# Mutating a minibinder against an actinomycete DUF1707 protein

The target was a DUF1707 domain-containing protein from Actinomycetes: MDAERGRIRAGDADRESTVRSLQRGLAQGRLTVQEYDERVRAAYAARTLGELAELTQDLPRDLW

The starting design was an 88-residue minibinder: SLDSTVYAIEYDEGNITVVTEDLDEFLSKLTKVLKSGEKDLRINLIIDKDGNVWIYVYKGSRYEAFKGKDLSKEEIIEKIKELIEKLR

Folding the sequences together gives this model.
Amino acid sequence: MDAERGRIRAGDADRESTVRSLQRGLAQGRLTVQEYDERVRAAYAARTLGELAELTQDLPRDLW
Amino acid sequence: SLDSTVYAIEYDEGNITVVTEDLDEFLSKLTKVLKSGEKDLRINLIIDKDGNVWIYVYKGSRYEAFKGKDLSKEEIIEKIKELIEKLR
């Protein structure tokens, strides 16, 4: 994600999309439940698209 | 993972979408999203091989979570109801 887009404020839909990705990562065994919990908390504390993107940068891109 | 099963419900404007490895088709679409009222929710239920249970309910900009162990199906339903009430 480029720096300019990363400064856009996160909306509820962006947060939901992030959590869906985290949930898939958990279901696929890529995250422990403890990591999932930490990242969900961070997703709800995030203010920008960049902050949300950091939470899923190590997970496969899956937009469907 | 091999150690846990993740169940999910998305309830959006009266439409229920379930993503699950069953648990009685995630408690029969969480009893048609608790016959009700609240229409914009996401619910995760995670149960591991040791009987640990995590429940998350998300609504808009907020969420509630619960962690427990060895919950019956009825207890899981009741805990989800409690979390929904907190988000009311």

The binder laid a β-sheet across the target's helices. The site had a largely nonpolar surface made of target Val19, Leu26, Ala27, Val33, Tyr36, Val40 and Tyr44, along with the polar groups of Glu16, Arg20, Gln23, Asp37 and Arg41. Binder Val6, Ile46, Trp54, Tyr56, Tyr58 and Tyr63 covered the nonpolar part, while binder Glu10 and Arg42 formed salt bridges with target Arg20 and Glu16, respectively.

All structures and binding effects here were computed, not measured. Each mutant was made from the best binder so far, the incumbent, and compared with it.

## Tyr58Leu

Tyr58Leu, compared with the starting design, was predicted to reduce affinity. The tyrosine had rested against target Val19 and Tyr44 and hydrogen-bonded to target Tyr36. Leucine kept only the Tyr44 contact, which suggests that the shorter side chain filled this space less well. A new hydrogen bond from binder Tyr63 to target Arg41 did not make up the difference, and the starting design stayed.

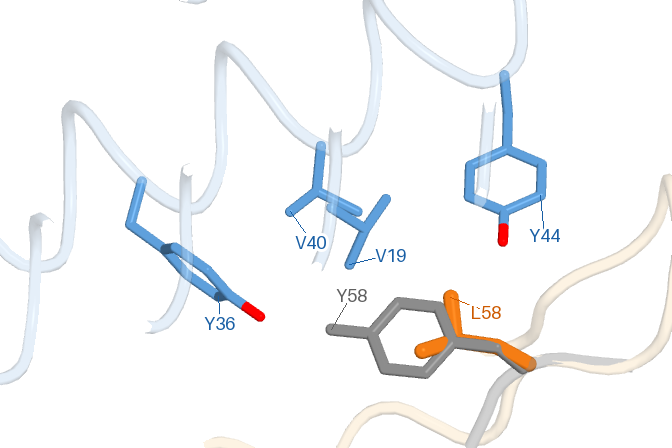
Tyr58Leu, with the old side chain in gray, the new one in orange, and target Val19, Tyr36, Val40 and Tyr44 in blue. Dashes in these pictures mark polar contacts in a single prediction; the discussion ignores those that don't recur across predictions.

## Ser4Thr/Tyr56Met/Gly60Val

My read on the prediction for Ser4Thr/Tyr56Met/Gly60Val: probably a large loss in affinity. Methionine still lay against target Tyr36 but had no hydroxyl to keep the hydrogen bond to target Asp37. The other mutations gave up glancing contacts, from binder position 4 to target Val33 and from position 60 to target Asp12 and Tyr44. Valine may also have strained a loop that suited glycine, so the blame could not be apportioned.

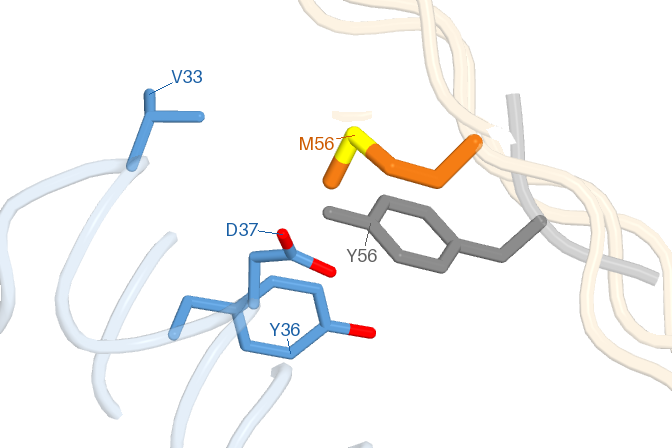
Tyr56Met beside target Val33, Tyr36 and Asp37.

## Val6Tyr/Tyr56His/Tyr63Trp

Under Val6Tyr/Tyr56His/Tyr63Trp, predicted affinity moved sharply downward. The contacts did not explain this. Binder His56 kept the hydrogen bond to target Asp37, and Trp63 still covered target Val40, Arg41 and Tyr44. Binder Tyr6 lost touch with target Ala27 but gained a hydrogen bond to target Gln23. A mutant could evidently look well connected and still fare much worse.

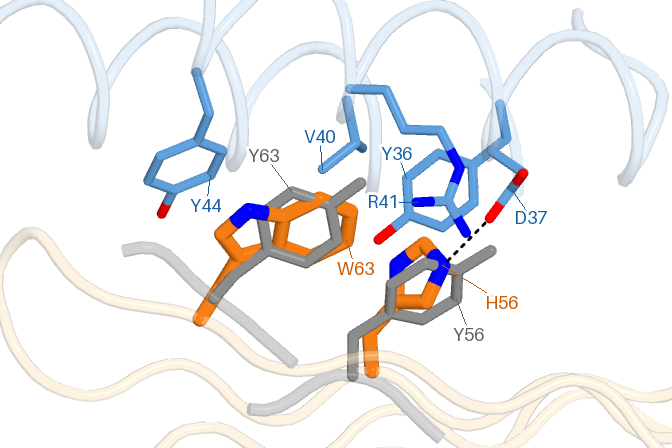
Tyr63Trp and Tyr56His with target Tyr36, Asp37, Val40, Arg41 and Tyr44.

## Tyr56Glu

Tyr56Glu, compared with the incumbent, was predicted to reduce affinity greatly. The mutant could not be placed reliably on the target. The tyrosine had leaned on target Tyr36 and hydrogen-bonded to Asp37, so glutamate both removed a ring and would have brought one carboxylate up to another. Lost packing and charge repulsion were the likely causes.

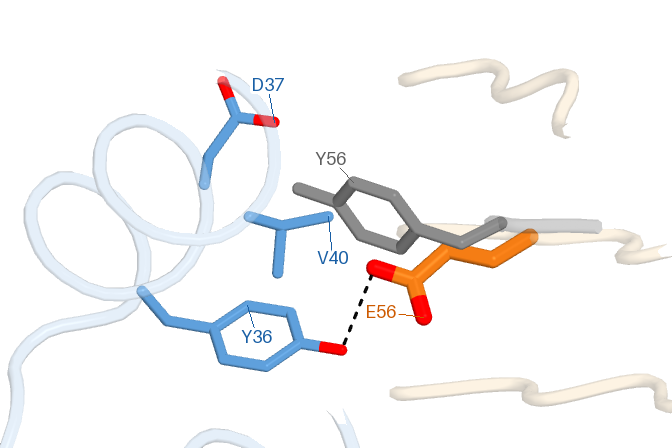
Tyr56Glu near target Tyr36, Asp37 and Val40.

## Ser1Arg/Ile46Leu/Tyr58His

For Ser1Arg/Ile46Leu/Tyr58His, the modelling pointed to a large loss in affinity, with no dependable binding geometry. In the incumbent, Ser1 had made a backbone hydrogen bond to target Ala27, Ile46 had touched target Leu26, and Tyr58 had sat against target Val19 and Tyr44. A smaller, more polar histidine may have suited that last patch poorly, although either companion mutation could have contributed.

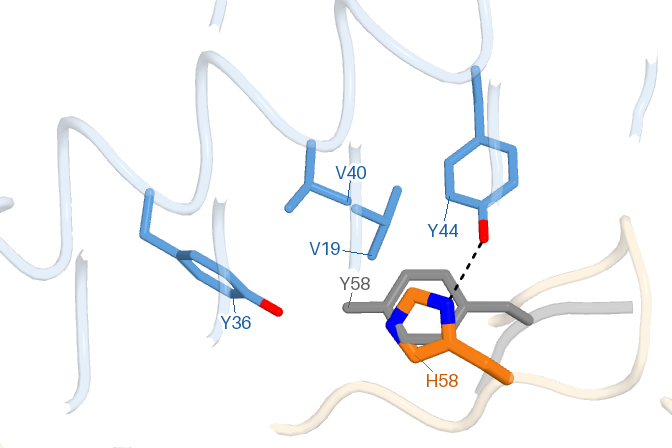
Tyr58His among target Val19, Tyr36, Val40 and Tyr44.

## Trp54Tyr

Under Trp54Tyr, predicted affinity barely moved. Tyrosine lay against target Val33 as tryptophan had, so a single aromatic ring seemed enough to cover this small hydrophobic side chain. With no clear gain, Trp54 was retained.

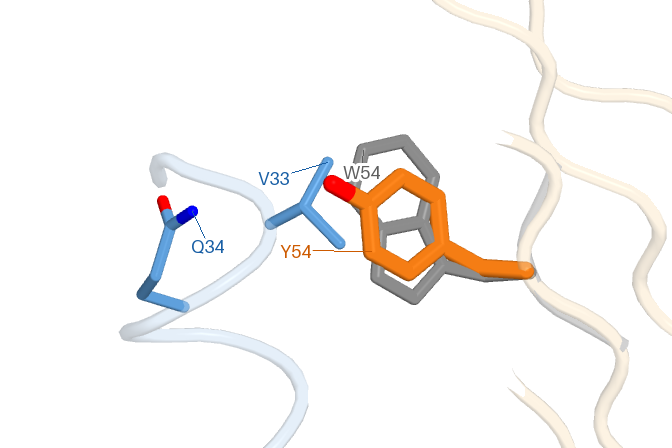
Trp54Tyr next to target Val33 and Gln34.

## Arg62Tyr/Tyr63Asp

Arg62Tyr/Tyr63Asp was predicted to bind far more weakly than the incumbent, and no convincing complex emerged. Binder Arg62 had only grazed target Tyr44, whereas Tyr63 had stretched across target Val40, Arg41 and Tyr44. I suspected mainly the aspartate, which is too short and polar to replace that broad surface, even with an arginine nearby.

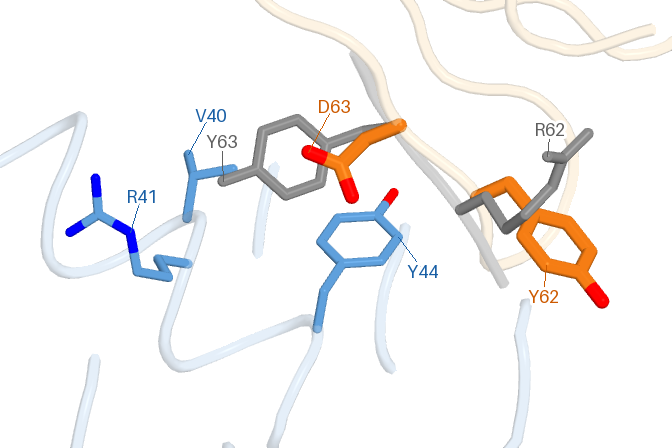
Tyr63Asp and Arg62Tyr laid onto the incumbent's pose, with target Val40, Arg41 and Tyr44.

## Tyr58Met/Tyr63Asn

My read on Tyr58Met/Tyr63Asn: probably a steep loss in predicted affinity. The binder's placement again became uncertain. Both tyrosines had packed against target Tyr44, and removing them together plausibly stripped the aromatic cover from that end of the site. The starting design remained the incumbent.

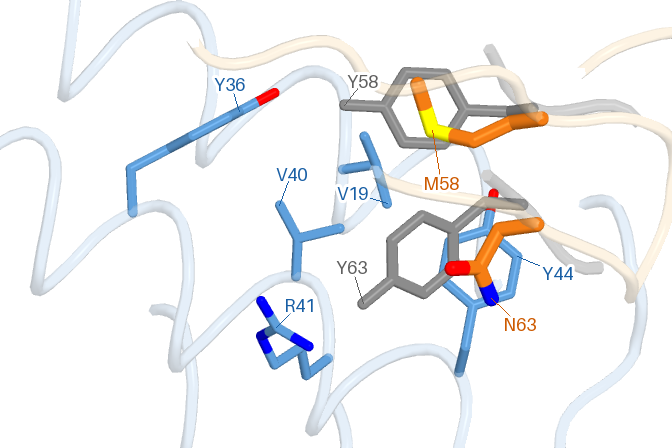
Tyr58Met and Tyr63Asn facing target Val19, Tyr36, Val40, Arg41 and Tyr44.

## Asp40Lys

Under Asp40Lys, predicted affinity moved upward. The aspartate, on the binder's third strand, had made no lasting contact with the target. Lysine, longer and opposite in charge, formed a salt bridge with target Glu16, the likely source of the gain. This mutant became the incumbent.

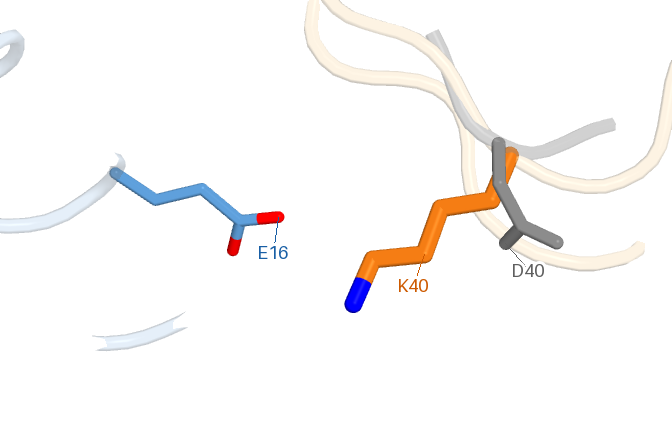
Asp40Lys with target Glu16.

## Ser4Trp/Arg42Ile/Tyr58Leu

Ser4Trp/Arg42Ile/Tyr58Leu, compared with the new incumbent, was predicted to enhance affinity. Where serine on the first strand had merely brushed target Val33, tryptophan spread over target Leu26, Thr32 and Val33 and hydrogen-bonded to the Leu26 backbone. Binder Ile42 stayed against target Glu16 while removing a positive charge from beside target Arg20, and binder Ile46 picked up target Val33.

Binder Leu58 touched target Val19 and Tyr44 but lacked the hydrogen bond to Tyr36. Since Tyr58Leu alone had been unfavorable earlier, the gain probably came from one or both of its partners. All three mutations were carried forward.

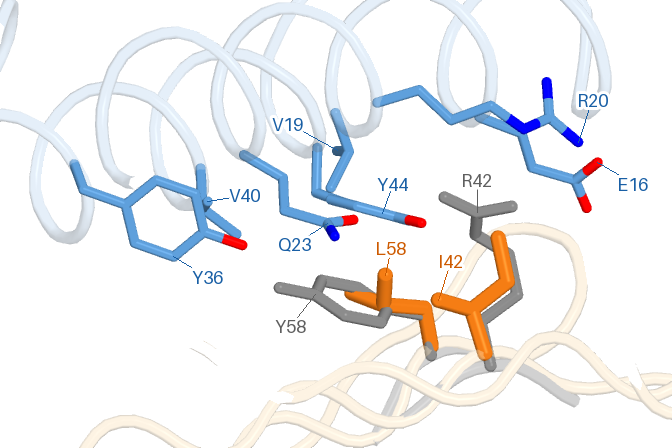
Tyr58Leu and Arg42Ile with target Glu16, Val19, Arg20, Tyr36 and Tyr44 among the surrounding residues.

## Leu2Met/Lys40Asn/Arg62Tyr

For Leu2Met/Lys40Asn/Arg62Tyr, the computed result was a loss in affinity. Asparagine gave up the salt bridge to target Glu16. Binder Met2 kept target Ala27 and Gly29 but lost Gln28, and Tyr62 skimmed target Tyr44 much as arginine had. Given the result for Asp40Lys, the missing charge pair was the simplest explanation, and the incumbent stood.

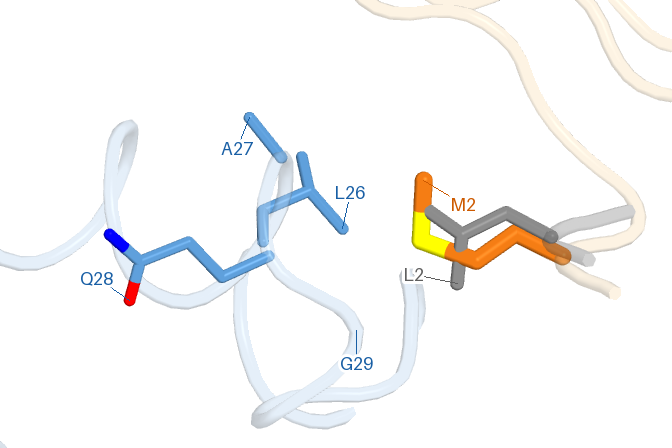
Leu2Met alongside target Leu26, Ala27, Gln28 and Gly29.

## Glu10Leu/Leu58Glu

Under Glu10Leu/Leu58Glu, modelled affinity fell steeply, and the binder had no trustworthy position on the target. Leucine could not replace the salt bridge between binder Glu10 and target Arg20, while Glu58 would have pushed a charge against target Val19 and Tyr44. Either mismatch might have been enough.

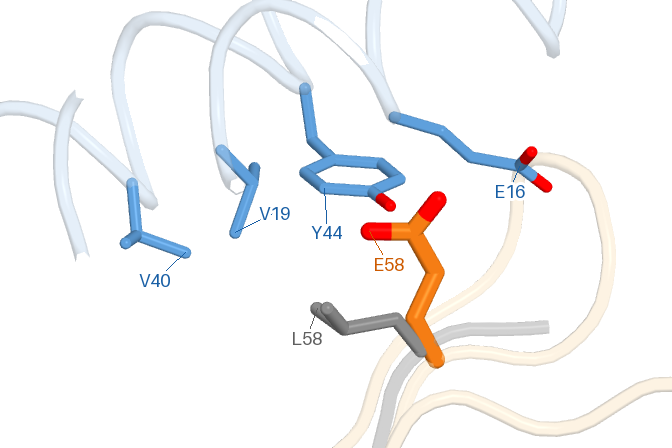
Leu58Glu superimposed on the incumbent's pose, with target Glu16, Val19, Val40 and Tyr44.

## Trp4Tyr/Leu45Asp/Leu58Phe

Trp4Tyr/Leu45Asp/Leu58Phe was predicted to reduce affinity severely, leaving no reliable complex to inspect. Binder Leu45 had made no stable target contact, but its strand neighbors Asn44 and Ile46 both faced the target. Because side chains alternate along a strand, it probably pointed into the binder's core, where aspartate could destabilize the fold. Replacing Trp4 also put the packing around target Leu26 at risk, and the effect of Phe58 could not be read separately.

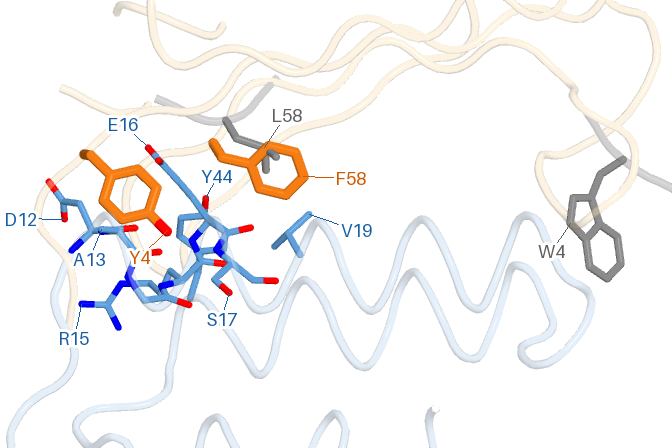
Trp4Tyr and Leu58Phe laid onto the incumbent's pose, with target Asp12 through Ser17, Val19 and Tyr44.

## Gly60Asn

My read on the prediction for Gly60Asn: probably a large loss in affinity. The contacts offered no reason, since asparagine grazed target Asp12 and Tyr44 as glycine had, and binder Ser61 even gained a hydrogen bond to Asp12. This loop may have depended on glycine's small size or backbone freedom, which would also fit the earlier mutant containing Gly60Val.

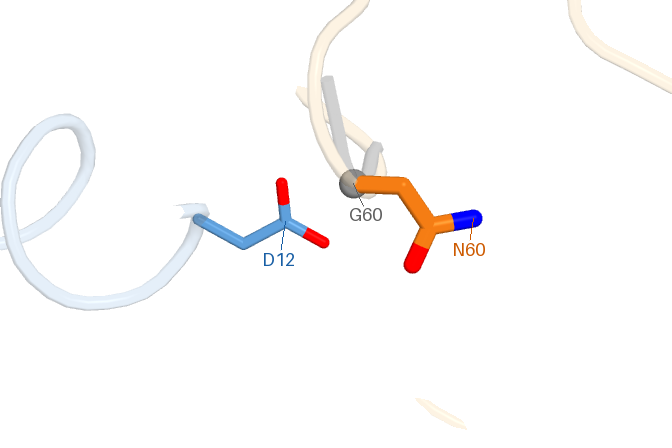
Gly60Asn near target Asp12.

## Val19Asp/Leu58Phe

Under Val19Asp/Leu58Phe, predicted affinity rose. The binder's own Val19, on the second strand, had made no lasting target contact, and aspartate there hydrogen-bonded to target Gln23. Binder Phe58 kept target Val19 and Tyr44 and also reached Val40, suggesting that a ring filled this patch better than leucine. Binder Tyr56 gained target Val40 too, while Ile46 lost target Val33. Both mutations passed into the new incumbent.

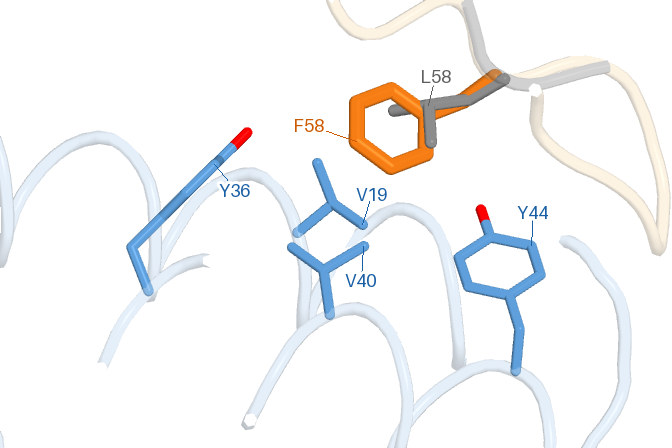
Leu58Phe among target Val19, Tyr36, Val40 and Tyr44.

## Asp19Ser

Asp19Ser, compared with the incumbent, was predicted to preserve affinity. Serine lost the hydrogen bond to target Gln23 at little apparent cost. That pointed to Phe58 as the likelier source of the preceding gain, although a benefit from simply removing the binder's valine was not excluded. Asp19 was retained.

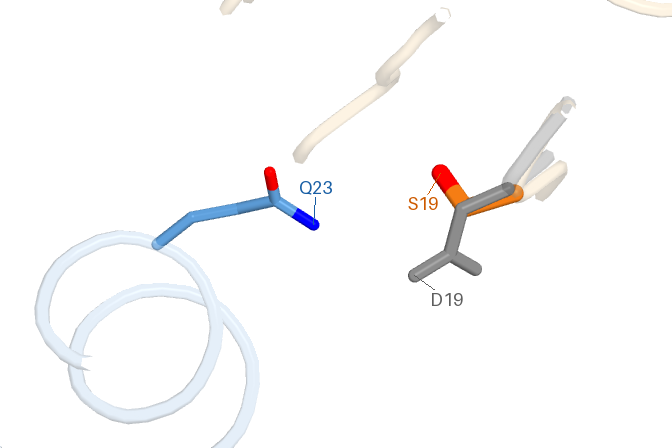
Asp19Ser beside target Gln23.

## The final design and what the target wants

The best design carried Ser4Trp/Val19Asp/Asp40Lys/Arg42Ile/Tyr58Phe: SLDWTVYAIEYDEGNITVDTEDLDEFLSKLTKVLKSGEKKLIINLIIDKDGNVWIYVFKGSRYEAFKGKDLSKEEIIEKIKELIEKLR

Its interface was modelled with confidence, and it was predicted to bind far better than the starting design.

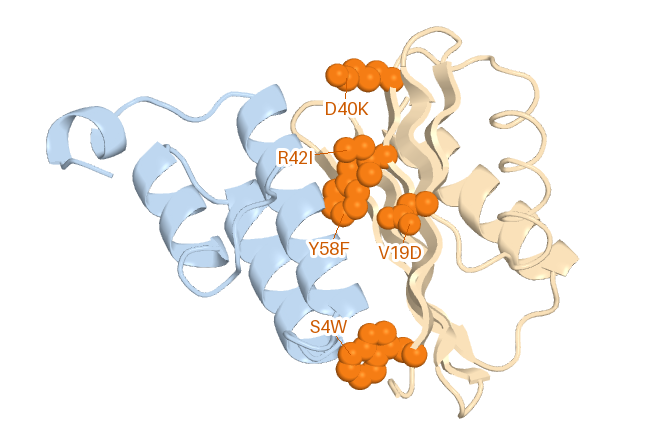
The whole final complex, with the target in pale blue, the binder in pale orange and the side chains that differ from the start as orange spheres.

The predictions favored a sheet that covered the target's nonpolar surface with aromatic side chains. Binder Tyr56 combined packing on target Tyr36 and Val40 with a hydrogen bond to Asp37. Binder Phe58 lay against target Val19, Val40 and Tyr44 without a hydroxyl, and Tyr63 spanned target Val40, Arg41 and Tyr44. Around target Leu26 and Val33, the favored design used Trp4, Val6 and Ile46, with tryptophan and tyrosine appearing about equal at position 54.

Among the charges, the predictions favored binder Lys40 opposite target Glu16. They were also consistent with keeping Glu10 opposite target Arg20 and an uncharged residue at binder position 42, though neither these nor Trp4 were tested alone. Binder position 19 accepted aspartate or serine.

The predictions argued against glutamate at binder position 56 and against replacing Gly60. Less directly, through combined mutations, they also disfavored acidic or small polar side chains at positions 58 and 63, and a charge at the probably buried Leu45.